# Side-chain replacements in a minibinder against a WSC domain-containing protein

The target was a WSC domain-containing protein from Nectriaceae.

Target sequence: MKISFVPLAFVAALAGFGEARNCTPKLDHCGHFLLDIGKYYSTISDELTRATKATCFKKSQINDALFSCGPNGTIKFKKYCKNGCQVGAMGKHDYCWT

Starting binder: MDRVVERFLRPFFADERESPGIPRKAKIFNSAVRNLAKFMRREAPSPADRERVFRIVAERDRENGLGLDVVGELRKELAQ

Backbone model:
């Protein structure tokens, strides 16, 4: 598996600094987007365990999972994106490529 | 292939009027490159098709004037 921080490191070099924050209610978010905005790893792991009954997840499974966002930063697993998960424009859902 | 590649590129090259905080644009860029690379690995295009994709990406990068080496980033993702 090709797990790399190159995209994140490249983004960090271009992006400014931000505070950890909750996801936006009513919008869907990619796993990798959730990891970028806040401390979502354990929340994602717990929700994926609940939804799929697996206990271990590859980084690609986490990154390319799509979640709906609820109140107070809660998330619900929707599906894995076999073709990748694309971050959407401001105010729009993230989504799976078809 | 060309139409599908253009769909992957659209979010990256779209004009975005996000206020301060560059994180959204950078995240759109990262996910677009990751997803195009994932698509290319899955489809296993011929060498000619791969080069056509790189040409399309380079042309769109020049047209948008973003100052990013999008082809270079795509090659890095594919080389993993």
């Amino acid at each position: 598996m090709k797990i790399s921080f190159v995209p994140l490191a490249f983004v960090a070099a271009l992006a400014g600094f931000g505070e950890a924050r909750n996801c936006t209610p009513k919008l869907d978010h990619c796993g990798h987007f959730l990891l970028d905005i806040g401390k979502y790893y354990s929340t994602i792991s717990d929700e994926l365990t609940r939804a799929t009954k697996a206990t271990c997840f590859k980084k690609s499974q986490i990154n390319d999972a799509l979640f709906s966002c609820g109140p107070n930063g809660t998330i619900k697993f929707k599906k894995y994106c076999k073709n990748g998960c694309q971050v959407g424009a401001m105010g729009k859902h993230d989504y799976c490529w078809t | 292939m060309d139409r599908v590649v253009e769909r992957f590129l659209r979010p990256f090259f779209a004009d975005e009027r996000e206020s301060p905080g560059i994180p959204r644009k950078a995240k759109i860029f990262n996910s677009a490159v990751r997803n195009l690379a994932k698509f290319m690995r899955r489809e296993a295009p011929s060498p000619a098709d791969r080069e056509r994709v790189f040409r399309i990406v380079a042309e769109r990068d020049r047209e948008n004037g973003l100052g990013l080496d999008v082809v270079g980033e795509l090659r890095k993702e594919l080389a993993q």

Every structure and binding outcome here was predicted by modelling, and none was measured.

## I28L and R34K

The starting design, the initial template, had no reliable pose, so its helix 2 residues Ile28 and Arg34 had no assignable contacts. The predicted effect of I28L and R34K was weaker binding. The pose remained unresolved, and both replacements were dropped.

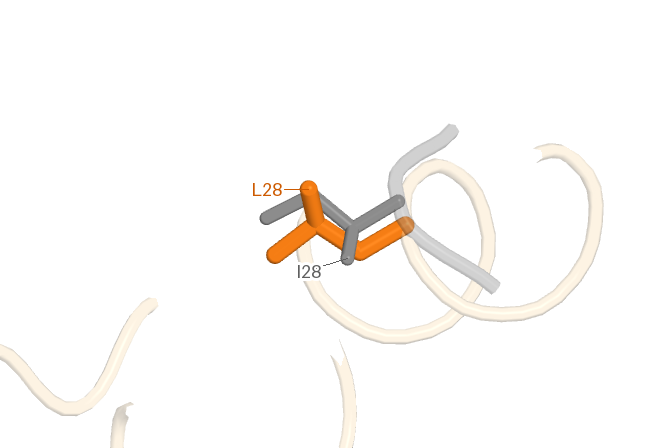
I28L, with the old binder overlaid on the new pose, shows the old side chain in gray and the new in orange, with no target residue (otherwise blue) near enough to draw. Throughout, dashed lines are the polar contacts of just the one model drawn; the description keeps to bonds found in a majority of the models.

## I22L and R24K

Ile22 and Arg24, also on binder helix 2, likewise had no known partners. Following I22L and R24K, the complex was predicted to be less stable. No dependable pose emerged to explain why, and the template stayed.

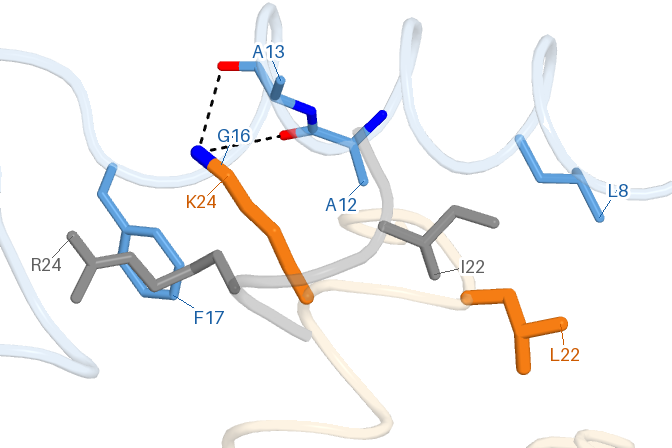
R24K and I22L appear near target Leu8, Ala13 and Phe17, with the old binder overlaid on the new pose.

## E18L and A32I

This variant replaced Glu18 on helix 1 and Ala32 on helix 2 of the still unplaced binder. The sequence containing E18L and A32I was predicted to bind more tightly and became the template. A pose now emerged, with Ile32 grazing target Gln86 and Leu18 making no lasting contact. Added hydrophobicity may have helped, though neither replacement was tested alone.

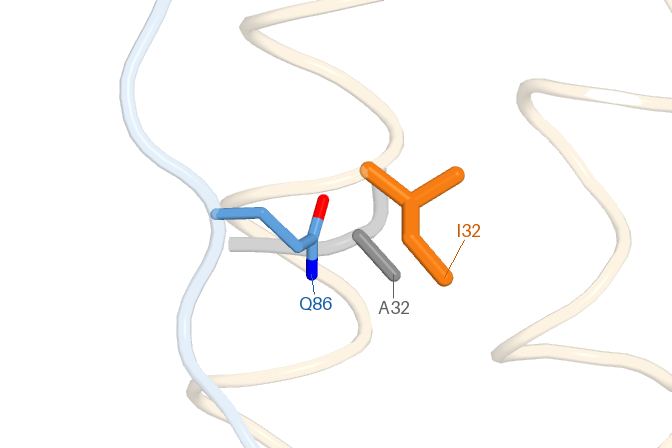
A32I is shown beside target Gln86.

## P23E and K27A

On binder helix 2, Pro23 had no regular partner, while Lys27 lay against target Phe33. The P23E and K27A variant was scored as inconsequential and set aside. Glu23 met target Gly16 and Phe17 and formed a salt bridge with Arg21, while Ala27 touched target Phe33 and Val87. Extra contacts thus brought no clear predicted gain.

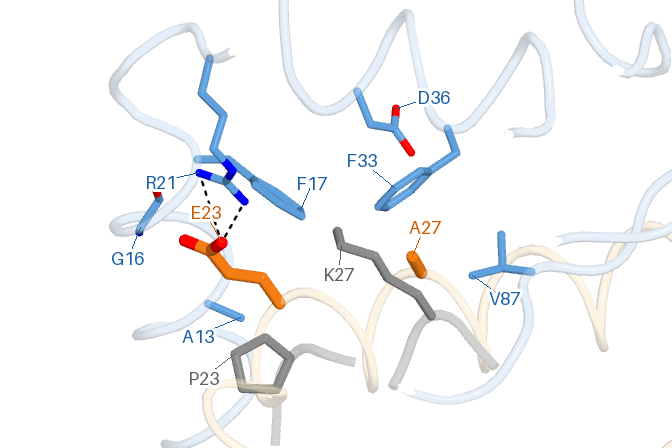
K27A and P23E are shown with target Gly16, Phe17, Arg21, Phe33 and Val87.

## K27R and K76N

Binder Lys27 still rested on target Phe33, whereas Lys76 on binder helix 4 had no consistent contact. The expected effect of K27R and K76N was weaker binding, so the template stayed. The variant could not be placed reliably, perhaps because arginine's broad charged tip fitted poorly beside target Phe33.

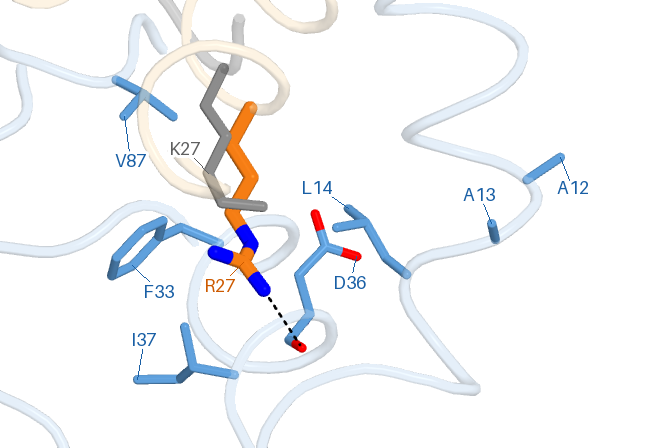
K27R is shown among target Phe33, Asp36, Ile37 and Val87.

## V33W and N35L

On binder helix 2, Val33 had no stable partner, but Asn35 touched target Gly84 and hydrogen-bonded to Gln86 and the Cys85 backbone. Following V33W and N35L, the modelled complex was far less stable, and both were discarded. No clear pose remained. Leucine's side chain cannot form hydrogen bonds, a plausible cause, although tryptophan's bulk may also have mattered.

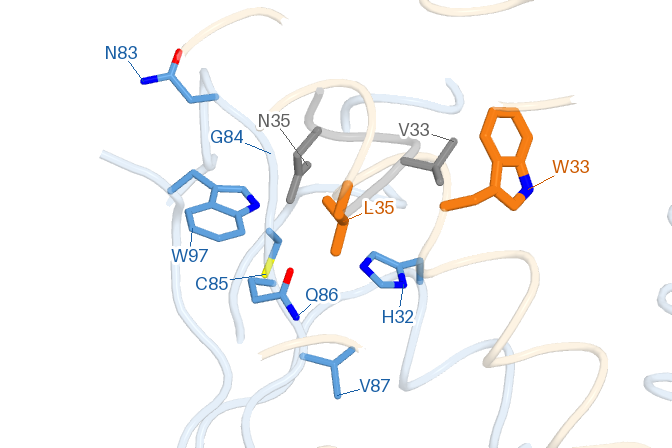
N35L and V33W are shown with target Gly84, Cys85, Gln86 and Trp97.

## K27A and R42Q

Binder Lys27 contacted target Phe33, and Arg42, further along helix 2, hydrogen-bonded to target Asn83. The sequence containing K27A and R42Q was predicted to bind more tightly and became the template. In a shifted pose, Ala27 reached target Phe33 and Val87, Gln42 had no persistent partner, and binder Lys38 left target Gly84. Alanine may have suited that hydrophobic patch, but it had brought no gain alongside P23E, so the accompanying replacement apparently mattered.

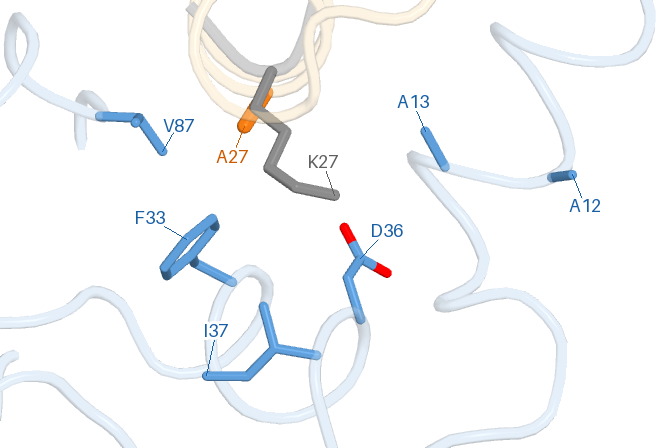
K27A is shown near target Phe33, Ile37 and Val87.

## S31N and I32Y

On binder helix 2, Ser31 nestled against target Gln86 and Val87, hydrogen-bonding to the former and to the latter's backbone. Binder Ile32 only brushed Gln86. The S31N and I32Y variant was scored as strongly detrimental and rejected. Its pose was uncertain, suggesting that larger side chains crowded this close approach.

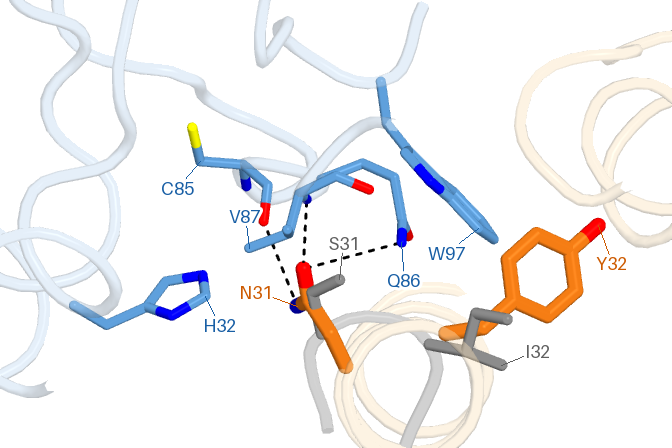
S31N and I32Y are shown with target His32, Cys85, Gln86 and Val87.

## P11L and I32R

Pro11 on binder helix 1 leaned on target Gln86 and Trp97, while binder Ile32 skimmed the same glutamine. The predicted effect of P11L and I32R was much weaker binding, and neither was kept. No trustworthy pose survived, possibly because of added bulk or charge around target Gln86.

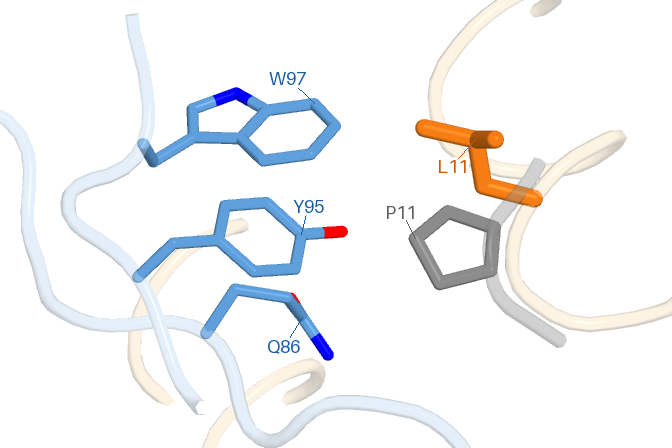
P11L, overlaid on the template's pose, is shown with target Gln86, Tyr95 and Trp97.

## P20K and K38R

Pro20, in a binder loop, had no sustained contact. Lys38 on helix 2 formed a salt bridge with target Asp64 and touched Asn83. Following P20K and K38R, the complex was predicted to be much less stable, and the template stayed. The pose became ambiguous. Arginine preserved the charge, so its shape or the loss of proline's rigidity may have been responsible.

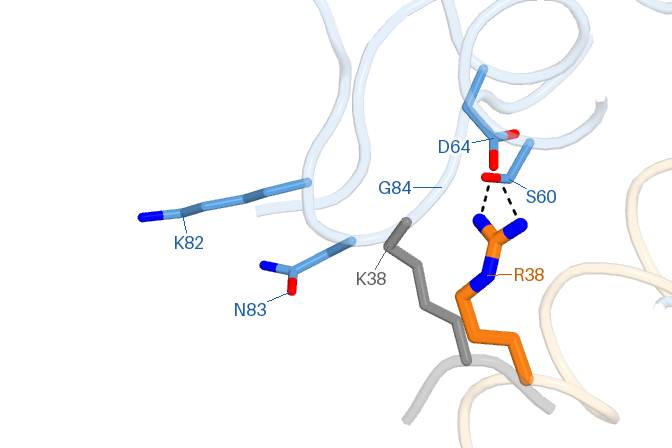
K38R is shown with target Asp64, Lys82 and Asn83.

## R24F and N35S

Binder Arg24 lay against target Val87 and Met90 and paired with Asp94, while binder Asn35 engaged target Gly84 through Gln86. The sequence containing R24F and N35S was predicted to bind far more loosely and was dropped. It had no settled pose. Phenylalanine could not keep the salt bridge, and serine was perhaps too short for asparagine's hydrogen bonds.

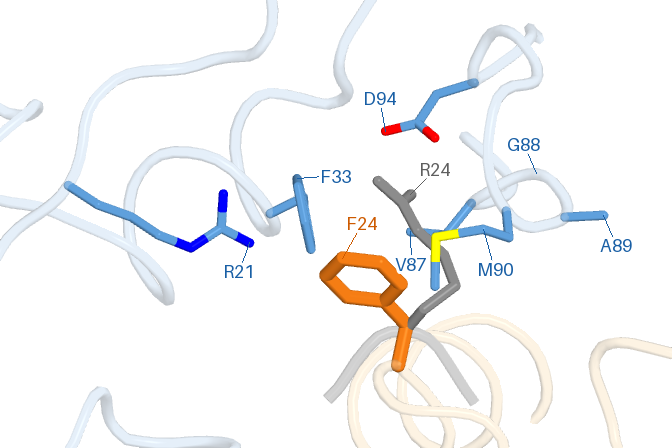
R24F, overlaid on the template's pose, is shown with target Val87, Met90 and Asp94.

## A27L, I32E and K38F

Binder Ala27 touched target Phe33 and Val87, Ile32 grazed target Gln86, and Lys38 engaged target Asp64 and Asn83. The computed verdict on A27L, I32E and K38F was strongly detrimental, leaving the template unchanged. No reliable pose was found. Losing the salt bridge or overfilling alanine's space could have contributed, but the three effects were inseparable.

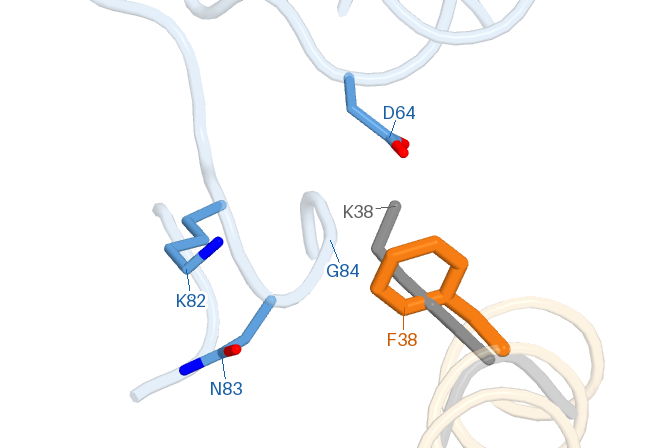
K38F, overlaid on the template's pose, is shown with target Asp64, Asn83 and Gly84.

## P45L and R75K

Neither Pro45, in a binder loop, nor Arg75, on helix 4, consistently touched the target. The expected effect of P45L and R75K was stronger binding, and this variant became the template. Neither new residue held a contact, but the pose shifted and binder Gln42 gained a hydrogen bond to the target's Lys82 backbone. The benefit was therefore probably indirect.

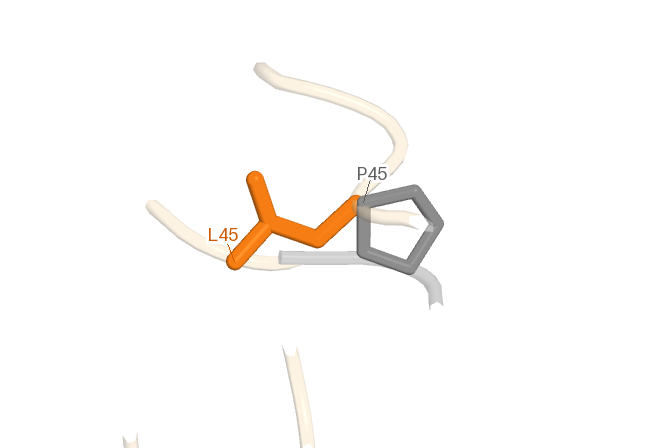
P45L is shown with no target residue near enough to draw.

## A14E and R34Y

Ala14 on binder helix 1 had no regular partner, and binder Arg34 rested on target His32. Following A14E and R34Y, the modelled complex was far less stable, so both were rejected. Glu14 found no lasting contact, while Tyr34 met target Asn63 and hydrogen-bonded to Asp64. The pose moved, adding some contacts but costing binder Ala27 its packing with target Val87, and binder Ser31 its packing with target Gln86. Those losses may have outweighed the gains.

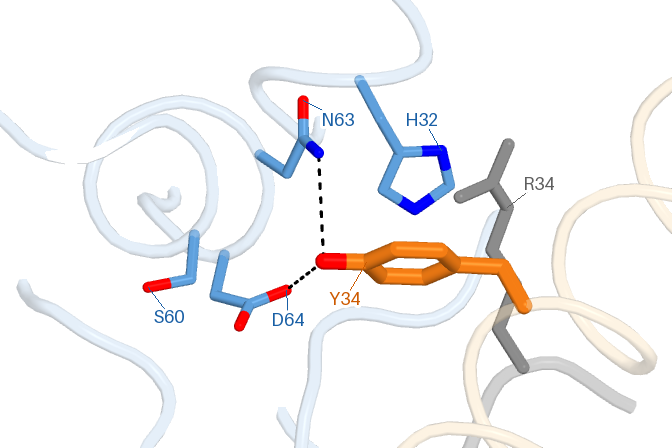
R34Y is shown with target His32, Ser60, Asn63 and Asp64.

## I28D and I32V

Binder Ile28 covered target Val87 and Gly88, and its backbone hydrogen-bonded to target Gln86, which binder Ile32 lightly touched. The sequence containing I28D and I32V was predicted to bind much more loosely and was discarded. It lacked a clear pose, plausibly because burying aspartate's charge against a nonpolar surface is costly.

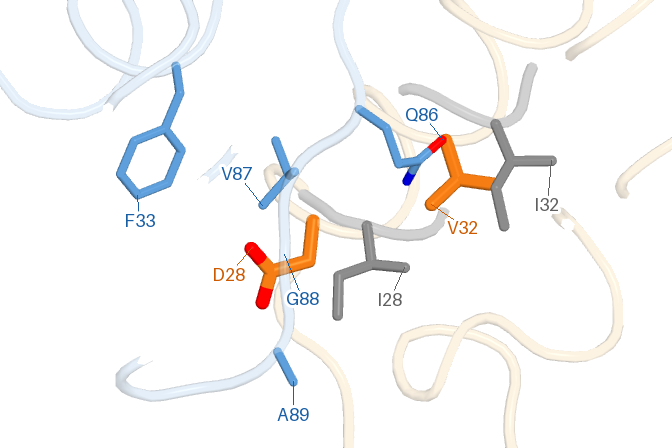
I28D and I32V, overlaid on the template's pose, are shown with target Gln86, Val87 and Gly88.

## F8I and I28G

Phe8 on binder helix 1 lay against target Trp97, and binder Ile28 engaged target Gln86 through Gly88. The F8I and I28G variant was scored as highly detrimental, and the template stayed. Its placement was uncertain. Glycine offers no side chain for packing and tends to destabilize helices, though losing the aromatic ring may also have hurt.

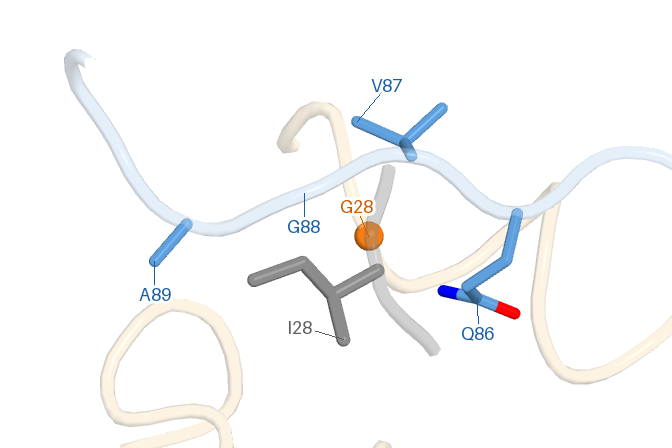
I28G is shown with target Gln86, Val87, Gly88 and Ala89.

## F8M, P11H and E16M

On binder helix 1, Phe8 touched target Trp97, Pro11 touched target Gln86 and Trp97, and Glu16 had no stable partner. The predicted effect of F8M, P11H and E16M was much stronger binding, and all three entered the template.

Met8 and His11 both lay against target Trp97, and Met16 reached target Phe10. As the pose shifted, binder Asp15 met target Gly88 and Ala89 and hydrogen-bonded to Tyr95. Binder Arg7 lost its packing with target Trp97 and a hydrogen bond to Thr98, while binder Ala27 left target Val87. Removing a helical proline and adding hydrophobic contact may both have helped, but no replacement was isolated.

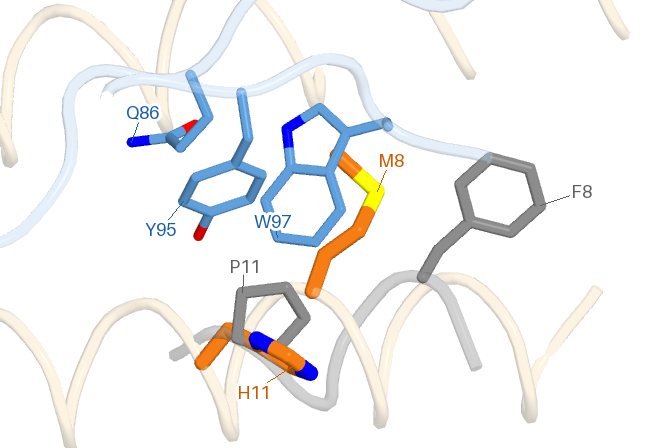
P11H and F8M are shown with target Gln86, Tyr95 and Trp97.

## R3E and R34Y

Arg3 on binder helix 1 had no persistent contact, while binder Arg34 now touched target His32 and Asn63 and formed a salt bridge with Asp64. Following R3E and R34Y, the complex was predicted to be about equally stable, and the template stayed. Glu3 remained unengaged, Tyr34 met target Asn63 and hydrogen-bonded to Asp64, and binder Lys38 gained packing against that aspartate. Tyrosine seemed tolerable here, so the earlier loss may have reflected A14E or the different template.

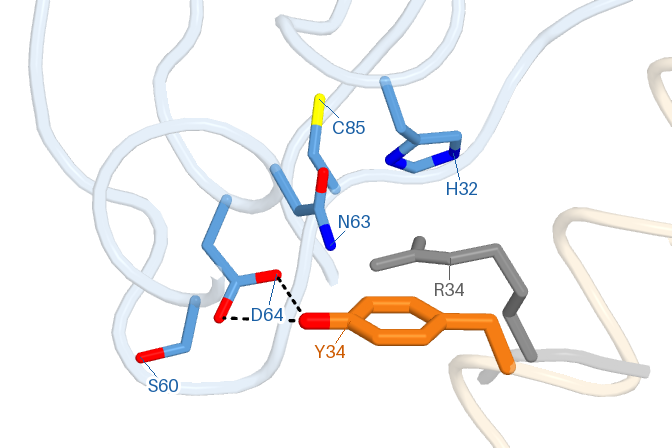
R34Y is shown with target His32, Asn63, Asp64 and Cys85.

## What the predictions favored

The best design carried F8M, P11H, E16M, E18L, K27A, A32I, R42Q, P45L and R75K. It had a confidently modelled interface and was predicted to bind far better than the start.

Best sequence: MDRVVERMLRHFFADMRLSPGIPRKAAIFNSIVRNLAKFMRQEALSPADRERVFRIVAERDRENGLGLDVVGELKKELAQ

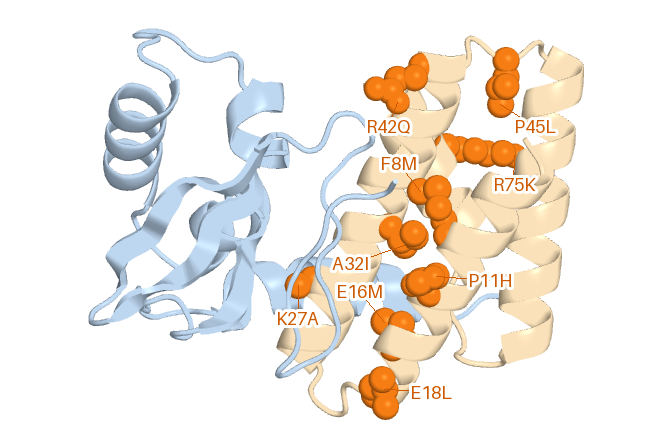
The whole complex shows the target in pale blue and the binder in pale orange, with side chains changed from the start as orange spheres.

Binder helix 2 carried the core of the interface, along target Gly84 to Gly88. The predictions favored hydrophobic Ile28, small polar Ser31 and hydrogen-bonding Asn35 there, with Ile32 beside target Gln86 and compact Ala27 against target Phe33. On the flanks, they favored keeping binder Arg24 against target Met90 and Lys38 opposite target Asp64, while binder position 34 accepted arginine or, in one setting, tyrosine. On helix 1, they favored Met8 and His11 against target Trp97, together with Met16 against target Phe10.

Because replacements always came in groups, the warnings are inferences. The predictions disfavored variants that put aspartate or glycine at binder position 28, enlarged Ser31, replaced Asn35, Arg24 or Lys38, or placed a charged or aromatic side chain at position 32.